# Designing a minibinder for an Aureispira helix-turn-helix protein

This site poses a problem of mixed chemistry: greasy side chains lie among polar and charged ones, and a binder must cover the former without stranding the latter away from water. The target is a helix-turn-helix domain containing protein from an unclassified Aureispira, possibly just one domain of it. All structures and binding effects here come from computation, not experiment.

Target sequence: MTANDRVREMMEKLNIKQRDILEKEPRLRQNTLSSNLRDSVWPNGLLAAALSTHWGINLNWVYTGEGAETLQESDKQVQIAYLKQQIEDLASVTD

Starting binder, 66 residues: MLSKSERRRRARRLLKRAIAVIGKVQAQFYELYGEEPPEKFRSVDSDDPKEAVRFLKRLFDALLSN

Backbone model:
């Protein structure tokens, strides 16, 4: 699964149209966007930044396939891991 | 080896920490699911830190499984 596949998947999941992206990032040309969505190995940096900034897509996940798909979910996972560590610390000292 | 008074002070500190973490997990439950935890997880009725930590573990398990 390529980075371009993950971008297309998230556009479908979040109902993001190409025109929505061009509206949010006027420096991005239509033909560049279309090319990045078809077969490009690397999404254009302006496209990637727009998706992260305006739709909260986790670029680490886009490029690597690892981690949460959105920044909000990534933040939730970090908070949960922190709470888990606090609970384990408490358990170890109360036993 | 801790003295009796040192053990009591330690137990009080641990209870306060456990209650604080319980509150944080309850808040996280609301953040994730848009509602308070089930009624059985809304309060702990104990002054024993071991009981509070057991309650906390059950609440956290509910957070992860919901």
């Amino acid at each position: 699964m390529t980075a371009n596949d993950r971008v297309r998947e998230m556009m479908e999941k979040l109902n993001i149209k190409q025109r929505d992206i061009l509206e949010k990032e006027p420096r991005l040309r239509q033909n560049t966007l279309s090319s990045n969505l078809r077969d490009s190995v690397w999404p254009n940096g302006l496209l990637a930044a727009a998706l992260s900034t305006h739709w909260g897509i986790n670029l680490n996940w886009v490029y690597t396939g690892e981690g949460a798909e959105t920044l909000q979910e990534s933040d939730k996972q970090v908070q949960i891991a922190y709470l888990k560590q606090q609970i384990e610390d408490l358990a170890s000292v109360t036993d | 080896m801790l003295s009796k008074s040192e053990r009591r002070r330690r137990a009080r500190r641990l209870l306060k920490r456990a209650i604080a973490v319980i509150g944080k997990v309850q808040a996280q439950f609301y953040e994730l699911y848009g509602e308070e935890p089930p009624e059985k997880f809304r309060s702990v009725d104990s002054d024993d830190p071991k009981e509070a930590v057991r309650f906390l573990k059950r609440l956290f398990d509910a957070l992860l499984s919901n």

Each design is compared with the parent sequence, meaning the best so far. Residues belong to the binder unless assigned to the target.

## Design 1

Q: What does G23K do in the first helix?

A: Computed binding goes up, and K23 is kept. The starting binder has no reliable placement and the lysine makes no steady contact, so contacts cannot explain the gain.

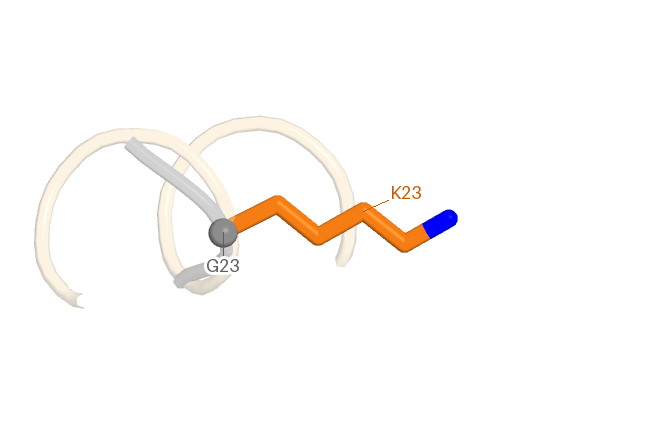
G23K, with no target residue near enough to draw; close-ups show old side chains in gray, new ones in orange and target residues in blue. Only one of the repeated predictions is pictured each time, with dashes for its possible hydrogen bonds; the text counts only contacts that most of the models share.

## Design 2

Q: How does the neighboring replacement K24V fare?

A: Predicted affinity rises sharply, and V24 is kept. Lysine touches only target L83, whereas valine packs against target L59, N60, Y63 and L83. I19 and A20 also reach target W42, and A20 meets target Y63, though Q28 leaves target L83. A compact nonpolar group probably lets the helix settle into this largely greasy patch.

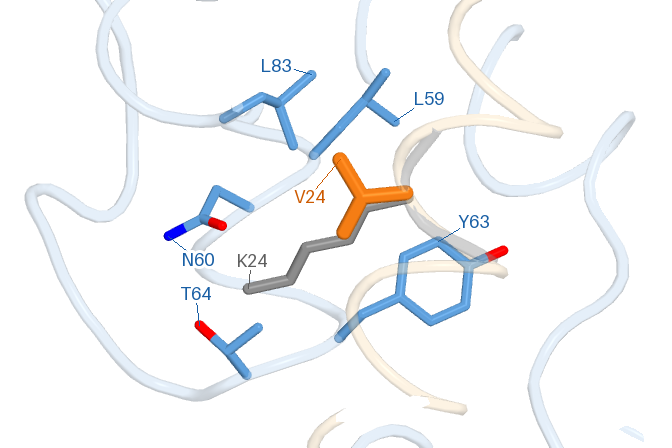
K24V beside target L59, N60, Y63 and L83, with the old binder superimposed on the new pose.

## Design 3

Q: What follows from R17K?

A: Computed binding holds steady, and R17 stays. Lysine preserves the salt bridge to target E66 and packing on target T64 and L90. The lost hydrogen bond to target Q86 seems dispensable.

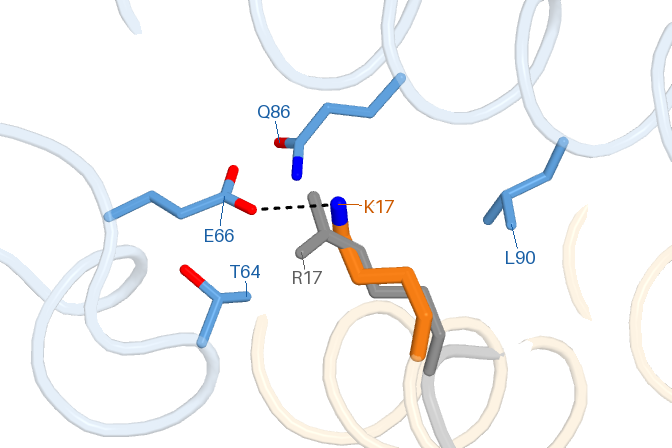
R17K with target T64, E66, Q86 and L90.

## Design 4

Q: What about K23R+Y30D+L56M?

A: This design is predicted to bind far worse and is discarded. In the parent sequence, K23 now lies against target W42 and Y63, Y30 against target G45 and L46, and L56 against target I87. The variant has no dependable pose. Aspartate may suit a nonpolar patch poorly, but blame cannot be divided.

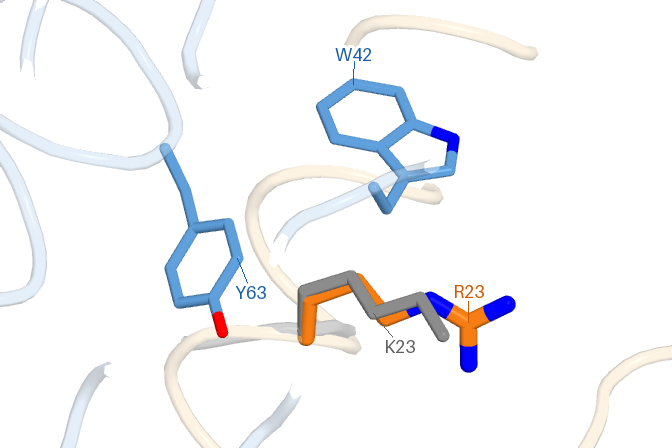
K23R near target W42 and Y63, with the variant superimposed on the earlier pose.

## Design 5

Q: And K23F?

A: Predicted affinity is essentially unchanged, so K23 remains. Both side chains pack on target W42 and Y63, suggesting that this contact needs no positive charge.

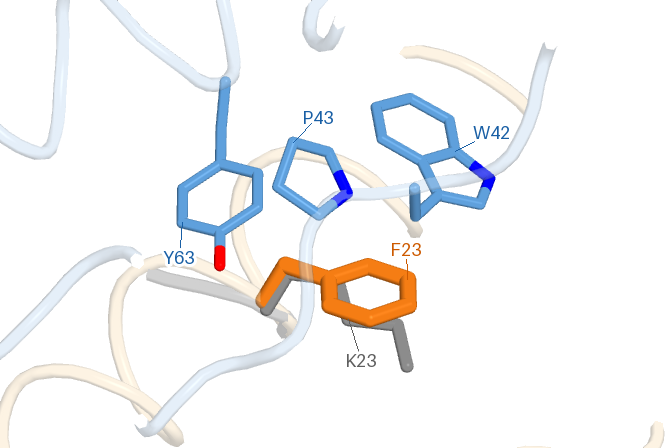
K23F with target W42, P43 and Y63.

## Design 6

Q: What happens with G34E, in the loop?

A: Computed binding stays level, and G34 remains. The hydrogen bond to target R27 uses the binder's backbone and survives, although E31 loses its salt bridge to target K76.

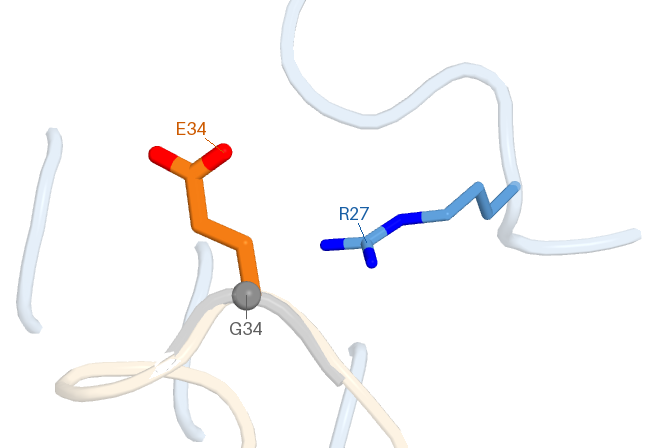
G34E beside target R27.

## Design 7

Q: How does G34H compare?

A: Again predicted affinity holds, and glycine stays. The same backbone bond to target R27 persists, so the side chain appears to matter little.

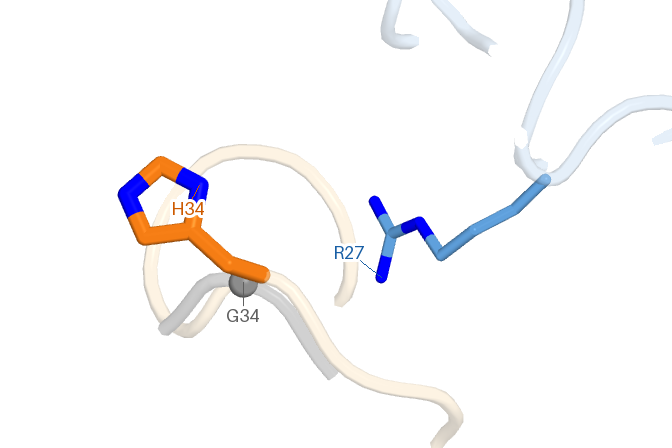
G34H beside target R27.

## Design 8

Q: What comes of R17K+A27V+F60V?

A: Computed binding goes down steeply, with no reliable pose, and the design is dropped. R17K is harmless alone, so suspicion falls on the other two. Valine may crowd the spot where A27 meets target G45 and L59, or underfill the space F60 covers on target I80, L83, K84 and I87.

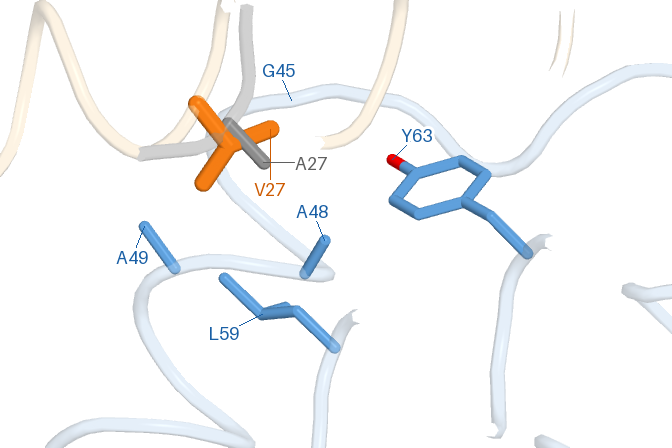
A27V among target G45, A48, A49, L59 and Y63.

## Design 9

Q: What does the charge reversal R10E do?

A: The design is predicted to bind about as well, and R10 stays. Glutamate loses arginine's hydrogen bond to the backbone of target V93, which apparently contributes little.

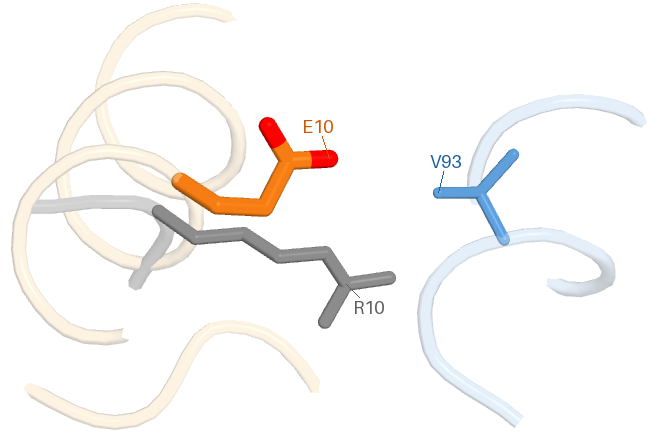
R10E near target V93.

## Design 10

Q: How does V24Q+Y30E+N66Q perform?

A: Predicted affinity falls sharply, and none is kept. Q24 retains only target L83, E30 loses tyrosine's packing, and position 66 has no steady contact either way. I19 and A20 let go of target W42, and A20 of target Y63, while V21 gains target Q86 and Q28 gains target L83. This resembles a reversal of design 2, plausibly because polar groups replace packing residues, though no replacement is isolated.

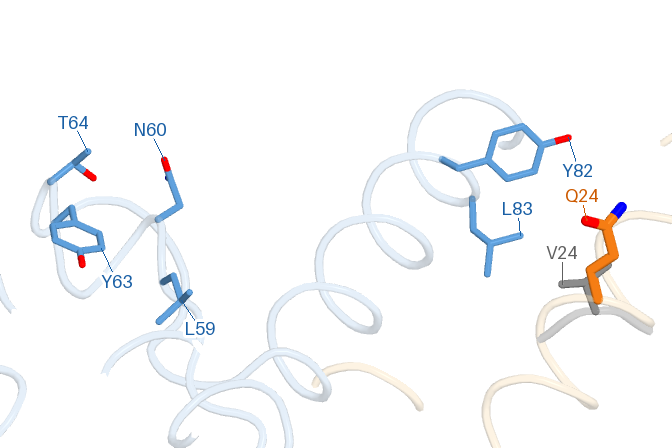
V24Q among target L59, N60, Y63 and L83.

## Design 11

Q: What is the effect of Y30F?

A: Computed binding barely moves, so Y30 remains. Phenylalanine still packs on target G45 and L46, implying that the ring does the work and the hydroxyl is optional.

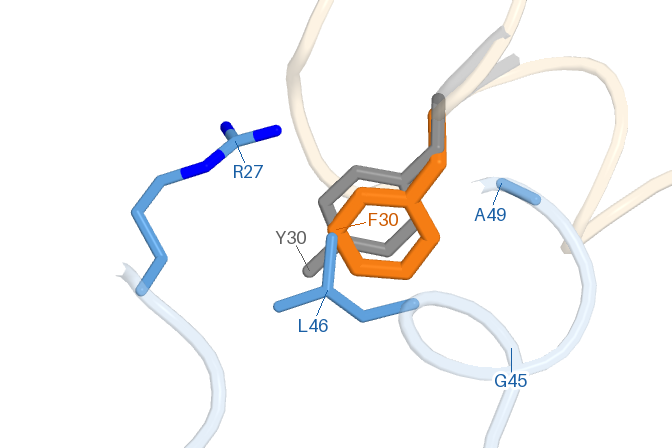
Y30F with target G45, L46 and A49.

## Design 12

Q: What about R17Y+V25T+E31L?

A: This design is predicted to bind better and becomes the parent sequence. Y17 trades the salt bridge to target E66 for packing and a hydrogen bond, keeping target T64, Q86 and L90. T25 touches target L83 as valine does. L31 gives up a hydrogen bond to target S52 and a salt bridge to target K76, but packs on target A49, L59 and K76. L14 loses target V93. Broader nonpolar contact may explain the gain, but no single replacement can claim it.

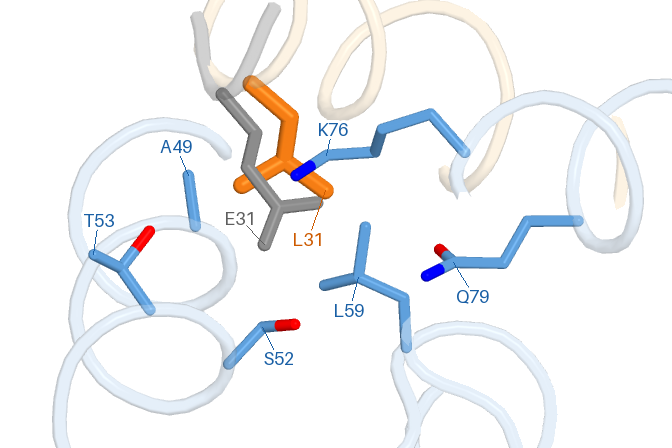
E31L among target A49, S52, L59 and K76.

## Design 13

Q: What follows from Y17N+V21A+L31N?

A: Computed binding goes down a long way, and the design is set aside. N17 only grazes target L90, and A21 only grazes target L83 and L90. N31 exchanges packing for a hydrogen bond to target T53 and a backbone bond to target K76, while A20 loses target T64. The new bonds probably cannot repay the combined loss of packing.

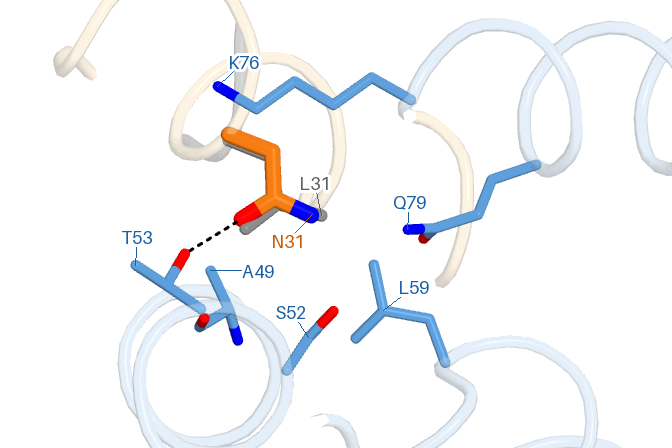
L31N among target A49, T53, L59 and K76.

## Design 14

Q: What does V21Q do?

A: Predicted affinity falls, so V21 stays. Valine brushes target T64, L83, Q86 and I87. Glutamine packs on target Q86, but V24 loses target L59. A polar amide may sit awkwardly among these partly greasy neighbors.

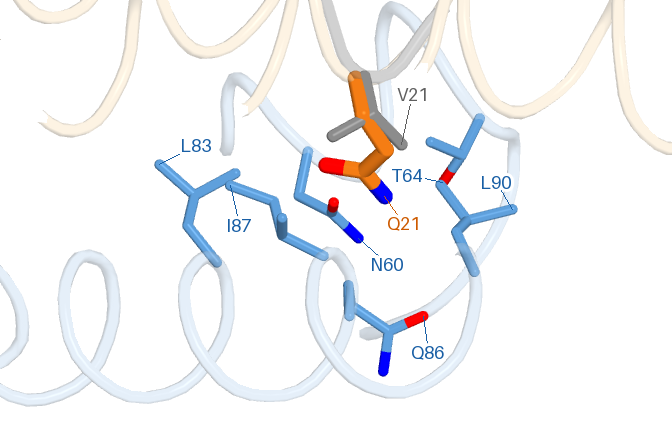
V21Q with target T64, L83, Q86 and I87.

## Design 15

Q: How does K23M fare?

A: It is predicted to bind much worse, with no trustworthy pose, and K23 remains. Since both lysine and phenylalanine pack on target W42 and Y63, the contacts offer no clear reason.

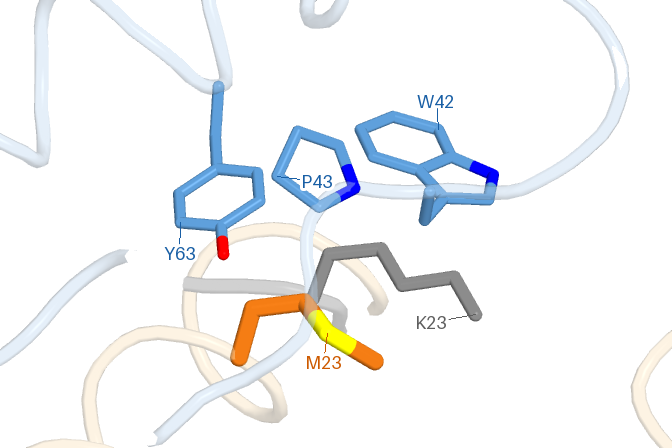
K23M near target W42, P43 and Y63.

## Design 16

Q: What happens with L56F, in the second helix?

A: Computed binding goes down sharply, and L56 stays. The ring keeps target I87 and adds target L83, and Y17 gains packing on target Q86. However, L32 loses target K76 and V53 loses target T94. The extra bulk may disturb how both helices sit.

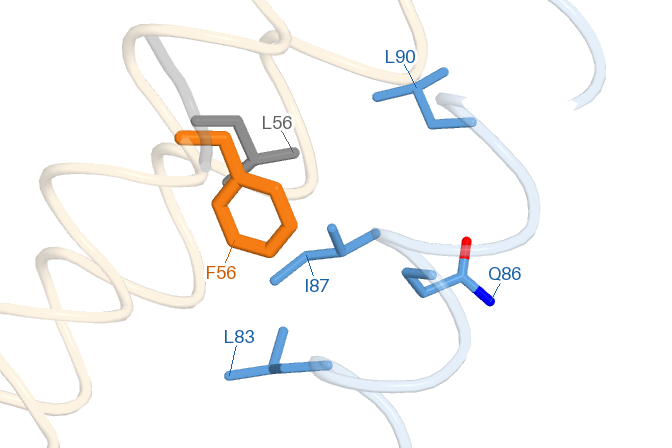
L56F with target L83, Q86, I87 and L90.

## Design 17

Q: And V21L?

A: Predicted affinity rises, and L21 joins the parent sequence. Glancing contacts become packing on target Q86 and I87, though Q28 loses target L59. Leucine seems to supply the reach valine lacks without glutamine's polarity.

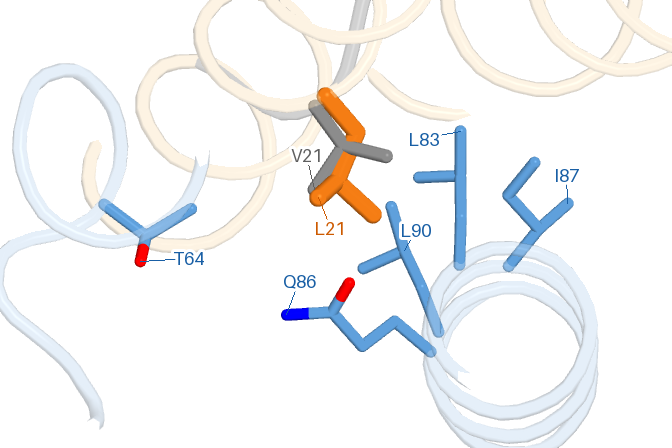
V21L with target L83, Q86 and I87.

## Design 18

Q: What is the result of K57A?

A: The design is predicted to bind worse, so K57 stays. Lysine only skims target I87 and A91, alanine makes no steady contact, and Q28 regains target L59. Such light contacts explain the loss only weakly.

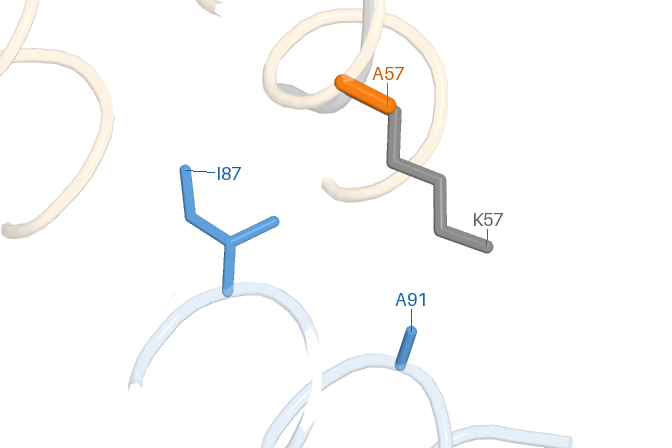
K57A near target I87 and A91.

## Design 19

Q: What about Y17K+K57Q+R58A?

A: Computed binding is about the same, and the parent sequence stands. K17 forms a salt bridge to target E66 and keeps target L90, but loses target T64 and Q86. Q57 skims the same residues as lysine, and position 58 has no steady contact either way. Position 17 seems to accept several long side chains, although opposing effects could cancel.

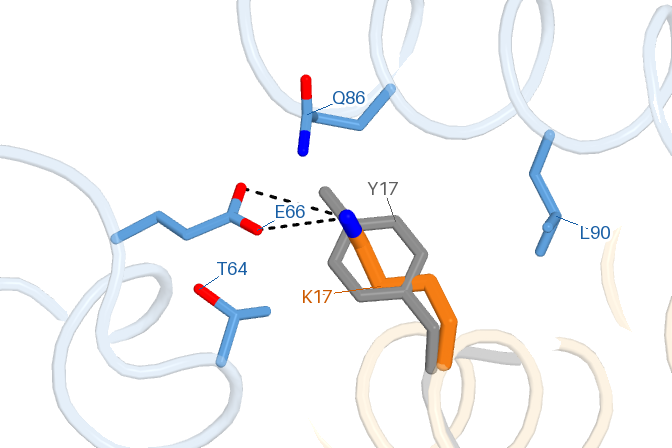
Y17K with target T64, E66, Q86 and L90.

## What this target wants

The best is design 17, carrying R17Y+V21L+G23K+K24V+V25T+E31L. It is predicted to bind far better than the start, with a confidently modelled interface.

Final sequence: MLSKSERRRRARRLLKYAIALIKVTQAQFYLLYGEEPPEKFRSVDSDDPKEAVRFLKRLFDALLSN

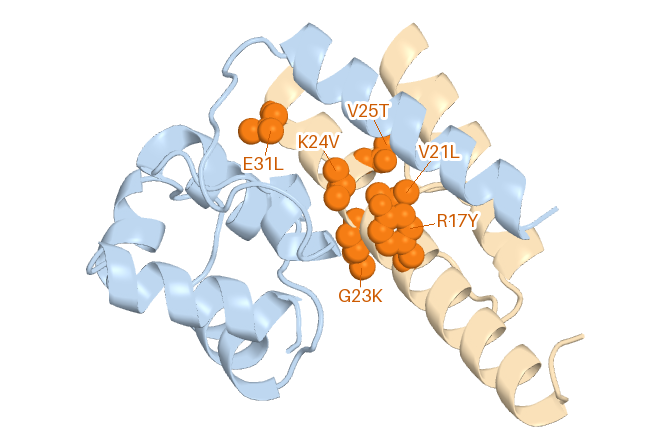
The final complex, with the target pale blue, the binder pale orange and side chains that differ from the start as orange spheres.

The predictions favor a mostly nonpolar face on the first helix. Its center is a compact V24 against target L59, Y63 and L83, with leucine at 21 reaching target Q86 and I87. I19, A20 and lysine or phenylalanine at 23 cover target W42. Position 17 suits a long side chain that can pair with target E66 and pack on target L90, and position 30 suits an aromatic ring. A small A27, L31 and the second helix's V53, L56 and F60 extend the packing, though evidence for them individually is thinner. Positions 10 and 34 tolerate the replacements tried.

The predictions argue against lysine at 24, glutamine at 21, methionine at 23, phenylalanine at 56 and alanine at 57. Acids at 30, glutamine at 24, asparagine at 17 or 31, and valine at 27 or 60 also warrant caution, though they appear only in combinations.